# Side-chain mutations in a minibinder against Adaptation to cold protein J

This site on Adaptation to cold protein J from *Shewanella oneidensis* posed a mixed chemical problem. A binder had to pair with the backbone of an extended loop, cover aliphatic and aromatic side chains on an adjoining helix, and accommodate nearby charges. All structures and outcomes came from comparing computed models, and none was measured.

Target sequence: MINHFSVLGIKPSAKEDDIKKAYRRLSNKYHPDKLLGASDEEKEQASQQLERVKKAYEVLSDPKLRNAFIRDFNNVIVTDPNSAMRELWDQFYP

Starting 64-residue binder: MTPQEAARELEREMGDAARVRFDDGIIALTLRNPQGETPRLIIPEKHFVEFAELLLTPYRAYQQ

Modelled complex:
């Protein structure tokens, strides 16, 4: 289970402006332009973090999705049907 | 097709393997196999028809 608030480094009580600020800061931190000269491993880890940051923002910036996540952090919020199905199928029907 | 029609198709095709609930603009879906259940999947209505189609196509092939 991924805690989207923890991904953004904010509390569940955070307001919309705080969510936006955290997203902007972390997107800039993990932006490819910041990794010129980094190892392939460092670039891959930053890319994975950036994807988690983008997903967290998609969930938390939508009031309905944010509330569904707040109700139960074990809920899996689907923001991209193709990506979600790919993960589900590999995991549930190997 | 509507989200409601897609939900009925999932229930018809998958029976006990899929549990679907509508909740104010989102759909809660749980899938089950012999090893257990998925966590609750929260799917916005705008994505649900596409998600259901993506699920049913390989599900039908898997049943064979």
């Amino acid at each position: 289970m991924i805690n989207h608030f923890s991904v953004l480094g904010i509390k569940p009580s955070a307001k919309e402006d705080d969510i936006k600020k955290a997203y902007r800061r972390l997107s800039n931190k993990y932006h490819p332009d910041k990794l010129l000269g980094a190892s392939d491993e460092e670039k891959e880890q930053a890319s994975q973090q950036l994807e988690r940051v983008k997903k967290a923002y998609e969930v938390l910036s939508d009031p309905k999705l944010r509330n569904a996540f707040i109700r139960d952090f074990n809920n899996v919020i689907v923001t991209d049907p193709n990506s979600a199905m790919r993960e589900l199928w590999d995991q549930f029907y190997p | 097709m509507t989200p409601q029609e897609a939900a009925r198709e999932l229930e018809r095709e998958m029976g006990d393997a899929a549990r679907v609930r509508f909740d104010d603009g989102i759909i809660a879906l749980t899938l089950r196999n012999p090893q257990g259940e998925t966590p609750r999947l929260i799917i916005p209505e705008k994505h649900f028809v596409e998600f259901a189609e993506l699920l049913l196509t390989p599900y039908r092939a898997y049943q064979q």

In the starting model, binder Arg40 and Ile42 on strand 3 formed backbone hydrogen bonds with the target loop at Val76 and Val78. Binder helix 2 lay across target Pro81, Met85 and Trp89, while binder Leu31, Asn33 and Thr38 gathered around target Phe92. Each design mutated the current lead, meaning the best binder up to that point.

## Ile42Lys, Leu54Tyr and Pro58Trp

Together, Ile42Lys, Leu54Tyr and Pro58Trp were predicted to make a far worse binder than the starting design. Binder Ile42 had rested against target Ala68, Asn75 and Ile77, while the other mutated residues had met the target helix between Pro81 and Trp89. The mutant could not be placed reliably. A buried charge or crowding by the new rings may have been responsible, but the effects were not separable.

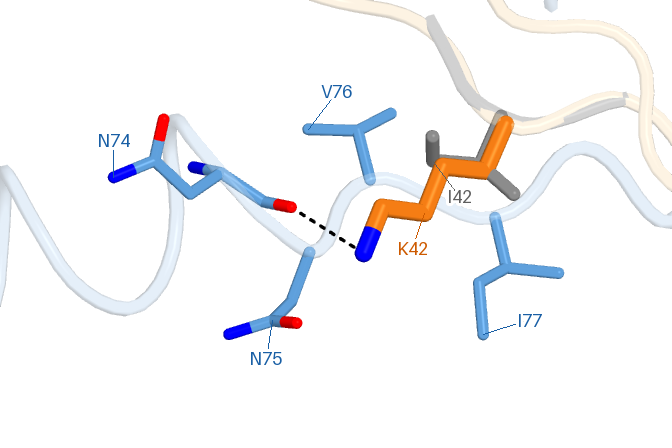
Ile42Lys near target Asn75, Val76 and Ile77, with the old binder overlaid on the new pose, the old side chain gray, the new one orange and target residues blue. Dashes in these pictures mark polar contacts in a single prediction; the text follows the consensus of the predictions, so the two can differ.

## Asn33Tyr and Ile43Val

For Asn33Tyr with Ile43Val, modelled binding showed a loss relative to the current lead. Binder Tyr33 touched target Gln91 and Phe92 but lacked the asparagine's hydrogen bond to the Phe92 backbone. Binder Val43 still met target Val78, though with a smaller side chain. Either change could have contributed.

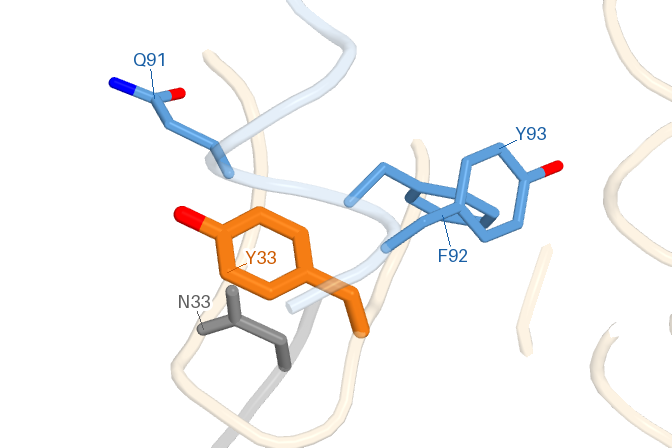
Asn33Tyr beside target Gln91, Phe92 and Tyr93.

## Asn33Tyr, Ile42His and Ile43Leu

The model for Asn33Tyr, Ile42His and Ile43Leu indicated severely impaired binding. It gave no dependable arrangement from which to read new contacts. A more polar residue had again replaced binder Ile42, suggesting that the surface at target Ala68 and Ile77 preferred an aliphatic partner, although the accompanying mutations left this uncertain.

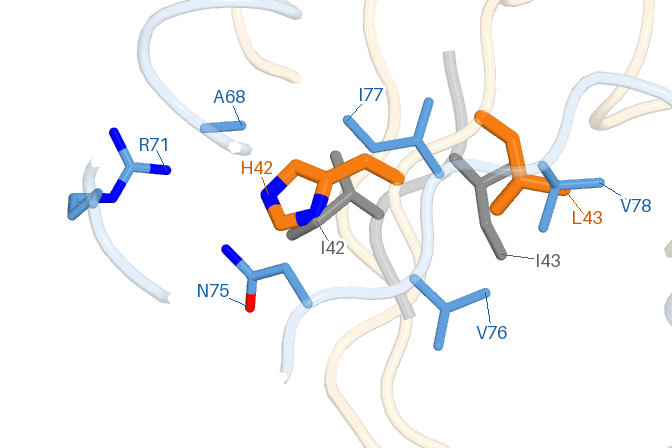
Ile42His and Ile43Leu with target Ala68, Asn75, Ile77 and Val78.

## Gln63Val

The Gln63Val design appeared to have higher computed affinity than the current lead, and replaced it. Neither glutamine nor valine at this position on binder helix 2 made persistent contact with the target, so the contacts did not explain the gain.

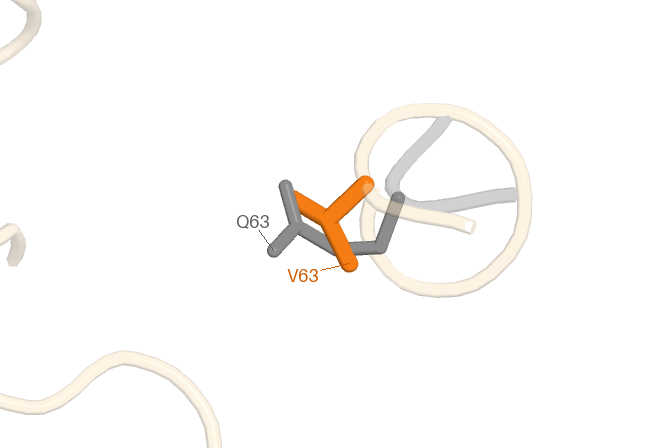
Gln63Val, with no target residue near enough to be drawn.

## Ile26Glu, Pro39Met and Pro58Lys

Combining Ile26Glu, Pro39Met and Pro58Lys was predicted to be roughly neutral, and the mutations were not kept. Binder Glu26 formed a salt bridge with target Arg71, where isoleucine had only grazed target Leu65 and Ala68. Binder Met39 reached beyond target Val76 to Leu88 and Phe92, and binder Lys58 touched target Met85 as well as Trp89. However, binder Asp24 lost its salt bridge and hydrogen bond to target Lys64, which may have offset these additions.

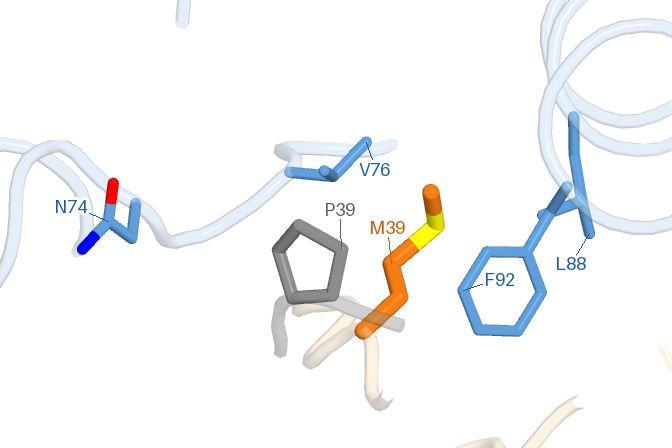
Pro39Met among target Asn74, Val76, Leu88 and Phe92.

## Thr38Ile

When binding was modelled for Thr38Ile, the result was a loss against the current lead. Binder Ile38 lay against target Leu88 and Phe92, a reasonable setting for a nonpolar group. Yet target Phe92, which the threonine had also touched, lost its contact with binder Leu31, and the hydrogen bond from binder Asn33 moved to the backbone of target Gln91. The larger side chain may have displaced its neighbors. Binder Asp24 also lost its salt bridge to target Lys64.

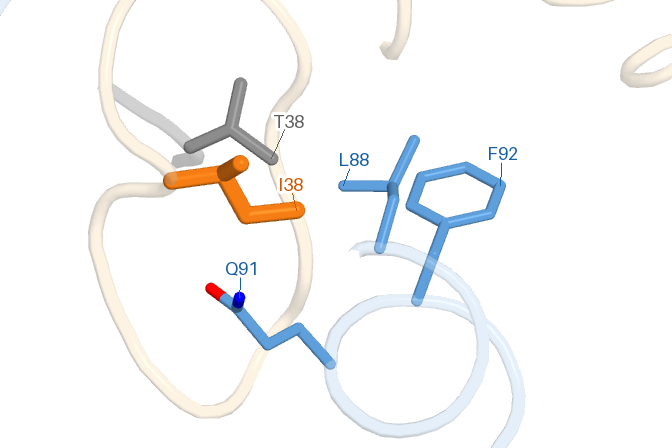
Thr38Ile beside target Leu88, Gln91 and Phe92.

## Asp23Ser, Ile43Leu and Leu54Trp

The prediction for Asp23Ser, Ile43Leu and Leu54Trp was greatly impaired binding. Binder Ser23 gave up a marginal contact with target Arg71, while binder Leu43 and Trp54 kept their predecessors' partners. Nearby, binder His47 and Glu50 lost their hydrogen bonds to target Thr79 and Asn82, respectively. The bulky indole may have pushed helix 2 out of position, but it was not tested alone.

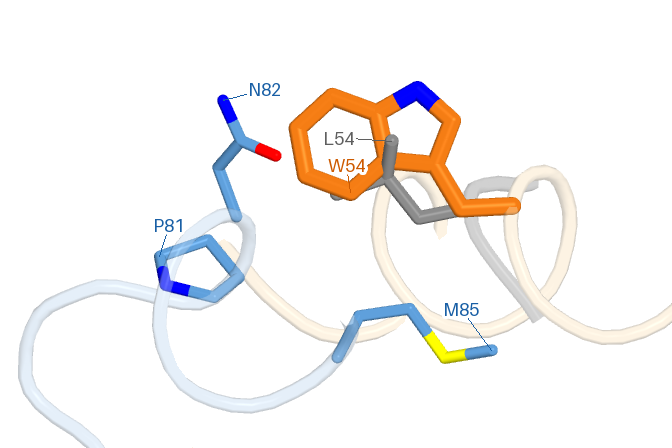
Leu54Trp with target Pro81, Asn82 and Met85.

## Met14Leu

With Met14Leu, predicted affinity was lower than that of the current lead. Both side chains, on binder helix 1, only brushed target Tyr93. Binder Leu55 gained contact with that tyrosine, while binder Leu31 lost contact with target Leu88. These small shifts offered no clear explanation.

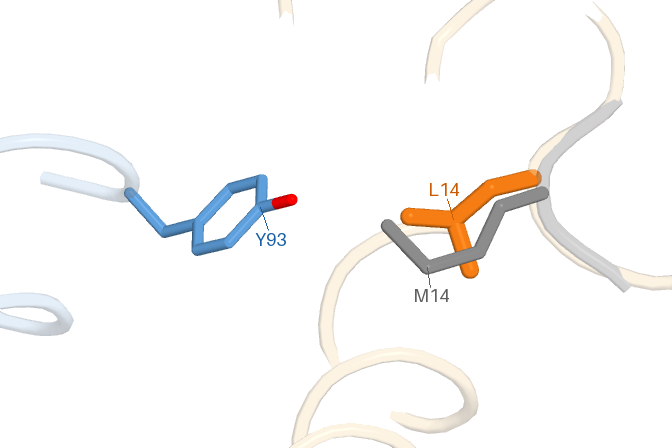
Met14Leu near target Tyr93.

## Ile26Leu and Pro58Lys

Ile26Leu with Pro58Lys gave a slightly better predicted binder, which became the current lead. Binder Leu26 rested against target Lys64, replacing isoleucine's faint contacts with target Leu65 and Ala68. Binder Lys58 spanned target Met85 and Trp89, whereas proline had reached only the latter. Both contacts plausibly used the nonpolar stem of a lysine, but neither mutation could be credited alone.

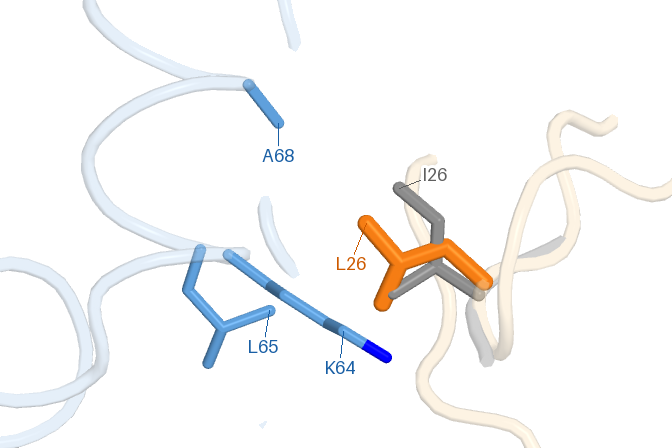
Ile26Leu beside target Lys64, Leu65 and Ala68.

## Glu9Leu, Gln35Arg and Leu41Phe

Modelled binding for Glu9Leu, Gln35Arg and Leu41Phe was about on a par with the current lead, which was retained. Binder position 9 stayed out of the interface. Binder Arg35 newly reached target Pro94 and the Gln91 backbone, and binder Phe41 added target Val78 and Phe92 to leucine's partners. Meanwhile, binder Thr38 lost target Leu88 and Phe92, so coverage seemed mostly to be redistributed.

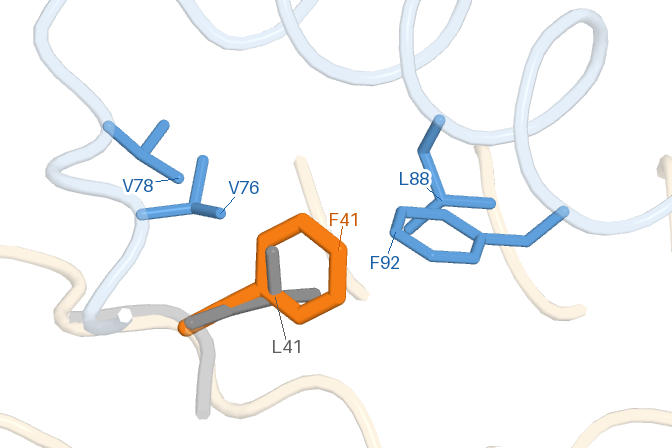
Leu41Phe among target Val76, Val78, Leu88 and Phe92.

## Leu41Phe

For Leu41Phe alone, the model indicated essentially unaltered binding, and the mutation was not kept. The ring retained contact with target Val76 and Leu88 and added Val78. However, binder Arg40 lost its salt bridge to target Asp72 and its hydrogen bond to target Asn75. Extra nonpolar contact was apparently traded for polar bonds.

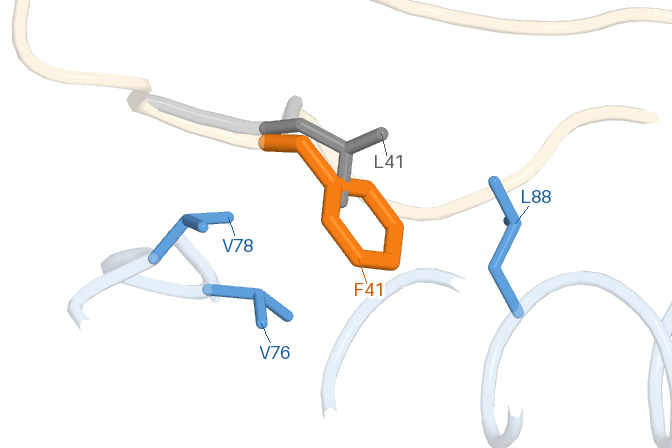
Leu41Phe with target Val76, Val78 and Leu88.

## Asn33Asp and Glu37Leu

The design with Asn33Asp and Glu37Leu had far lower expected affinity than the current lead. Binder position 37 only skimmed the target in either form. Binder Asp33 still touched target Phe92 but lost the hydrogen bond to its backbone and the contact with target Tyr93. Unlike an amide, a carboxylate cannot donate a hydrogen bond to a carbonyl, which was a plausible cause, though not an isolated one.

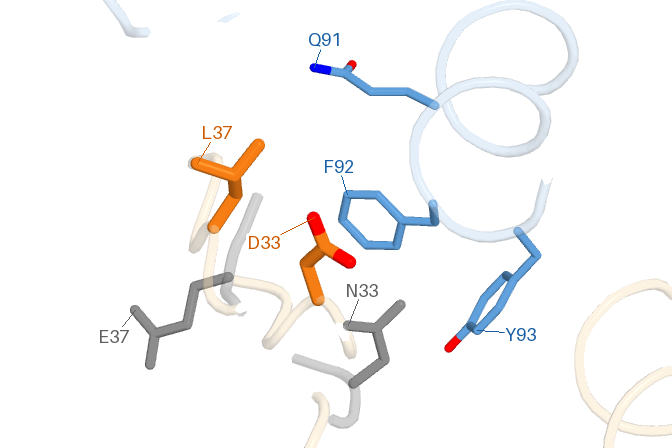
Asn33Asp and Glu37Leu near target Gln91, Phe92 and Tyr93.

## Leu26Gly

Leu26Gly was predicted to yield a far worse binder. Removing the side chain abolished its contact with target Lys64. Binder Asp24 also lost its bonds to that lysine, and binder Ile42 parted from target Ala68. Glycine probably both removed packing surface and loosened binder strand 2.

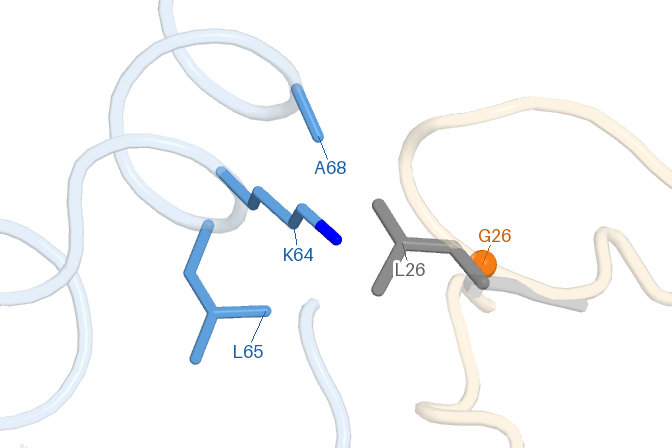
Leu26Gly beside target Lys64, Leu65 and Ala68.

## Gln35Arg, Pro39Ile and Ala61Pro

For Gln35Arg, Pro39Ile and Ala61Pro, computed binding showed a gain, and this design became the current lead. Binder Ile39 bridged target Val76, Leu88 and Phe92, where proline had met only Val76, and took over surface previously covered by binder Thr38. Binder Arg35 reached target Pro94, while binder position 61 made no lasting contact before or after. The branched side chain at position 39 seemed well suited to its nonpolar surroundings, but its share of the gain was unknown.

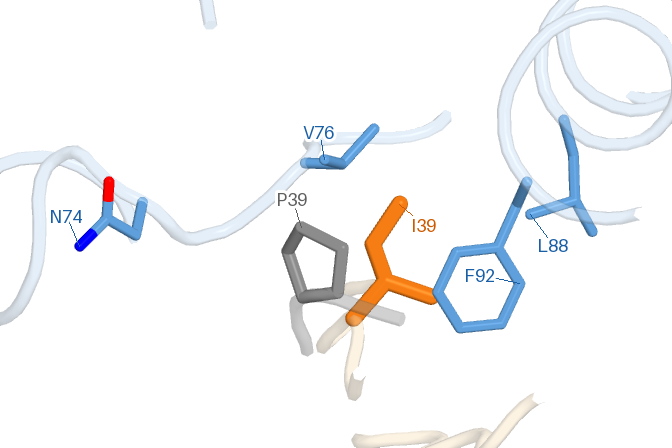
Pro39Ile among target Asn74, Val76, Leu88 and Phe92.

## Gln4Glu, Glu11Lys and Ile39Leu

With Gln4Glu, Glu11Lys and Ile39Leu, predicted affinity seemed about the same, so the current lead stood. The mutated positions on binder helix 1 did not engage the target. Binder Leu39 kept target Val76 and Phe92 but lost Leu88, while binder Leu26 and Tyr59 gained target Leu65 and Trp89, respectively, perhaps in compensation.

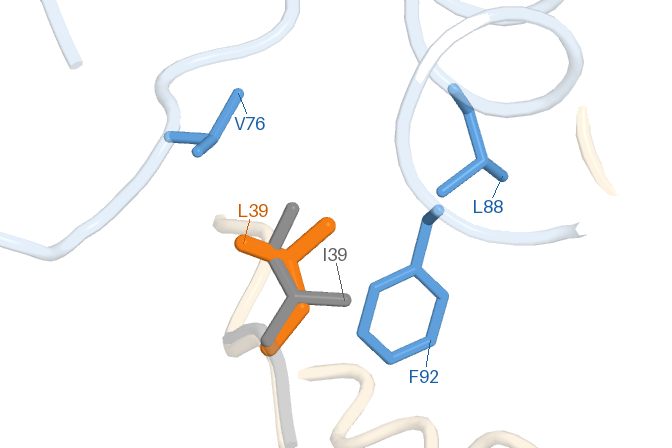
Ile39Leu with target Val76, Leu88 and Phe92.

## The resulting binder and the target's preferences

The best design carried Ile26Leu, Gln35Arg, Pro39Ile, Pro58Lys, Ala61Pro and Gln63Val, and was predicted to bind far better than the starting design.

Final sequence: MTPQEAARELEREMGDAARVRFDDGLIALTLRNPRGETIRLIIPEKHFVEFAELLLTKYRPYVQ

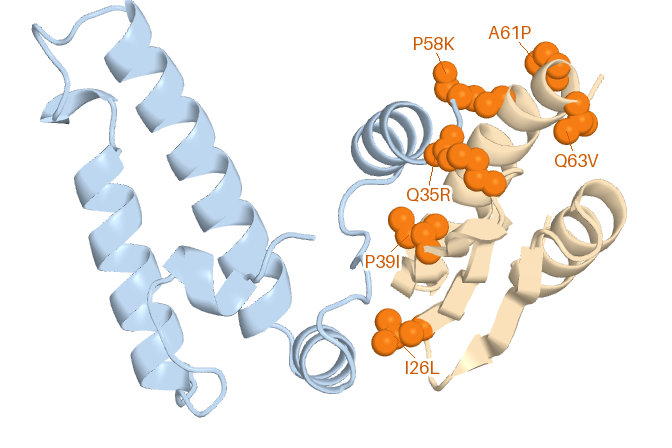
The whole final complex, with the target pale blue, the binder pale orange and side chains that differ from the start as orange spheres.

The predictions favored a binder strand paired with the target backbone at Val76 and Val78. That strand carried an aliphatic side chain at position 39, isoleucine at 42, and Arg40 opposite target Asp72. On binder helix 2, Phe51, Leu54, Leu55, Tyr62 and probably the stem of Lys58 covered the target's nonpolar surface from Pro81 to Tyr93, with binder His47 and Glu50 supplying hydrogen bonds. At the edges, the favored binder offered the Asn33 amide to the backbone of target Phe92, placed Leu26 and acidic Asp24 against target Lys64, and paired its Asp23 with target Arg71.

In the binder, the predictions disfavored glycine at 26, isoleucine at 38 and leucine at 14. They also disfavored combinations that replaced Asn33, put polar residues at 42, altered Ile43 or placed large aromatics at 54. Added contact generally brought no predicted benefit when existing hydrogen bonds or salt bridges were lost.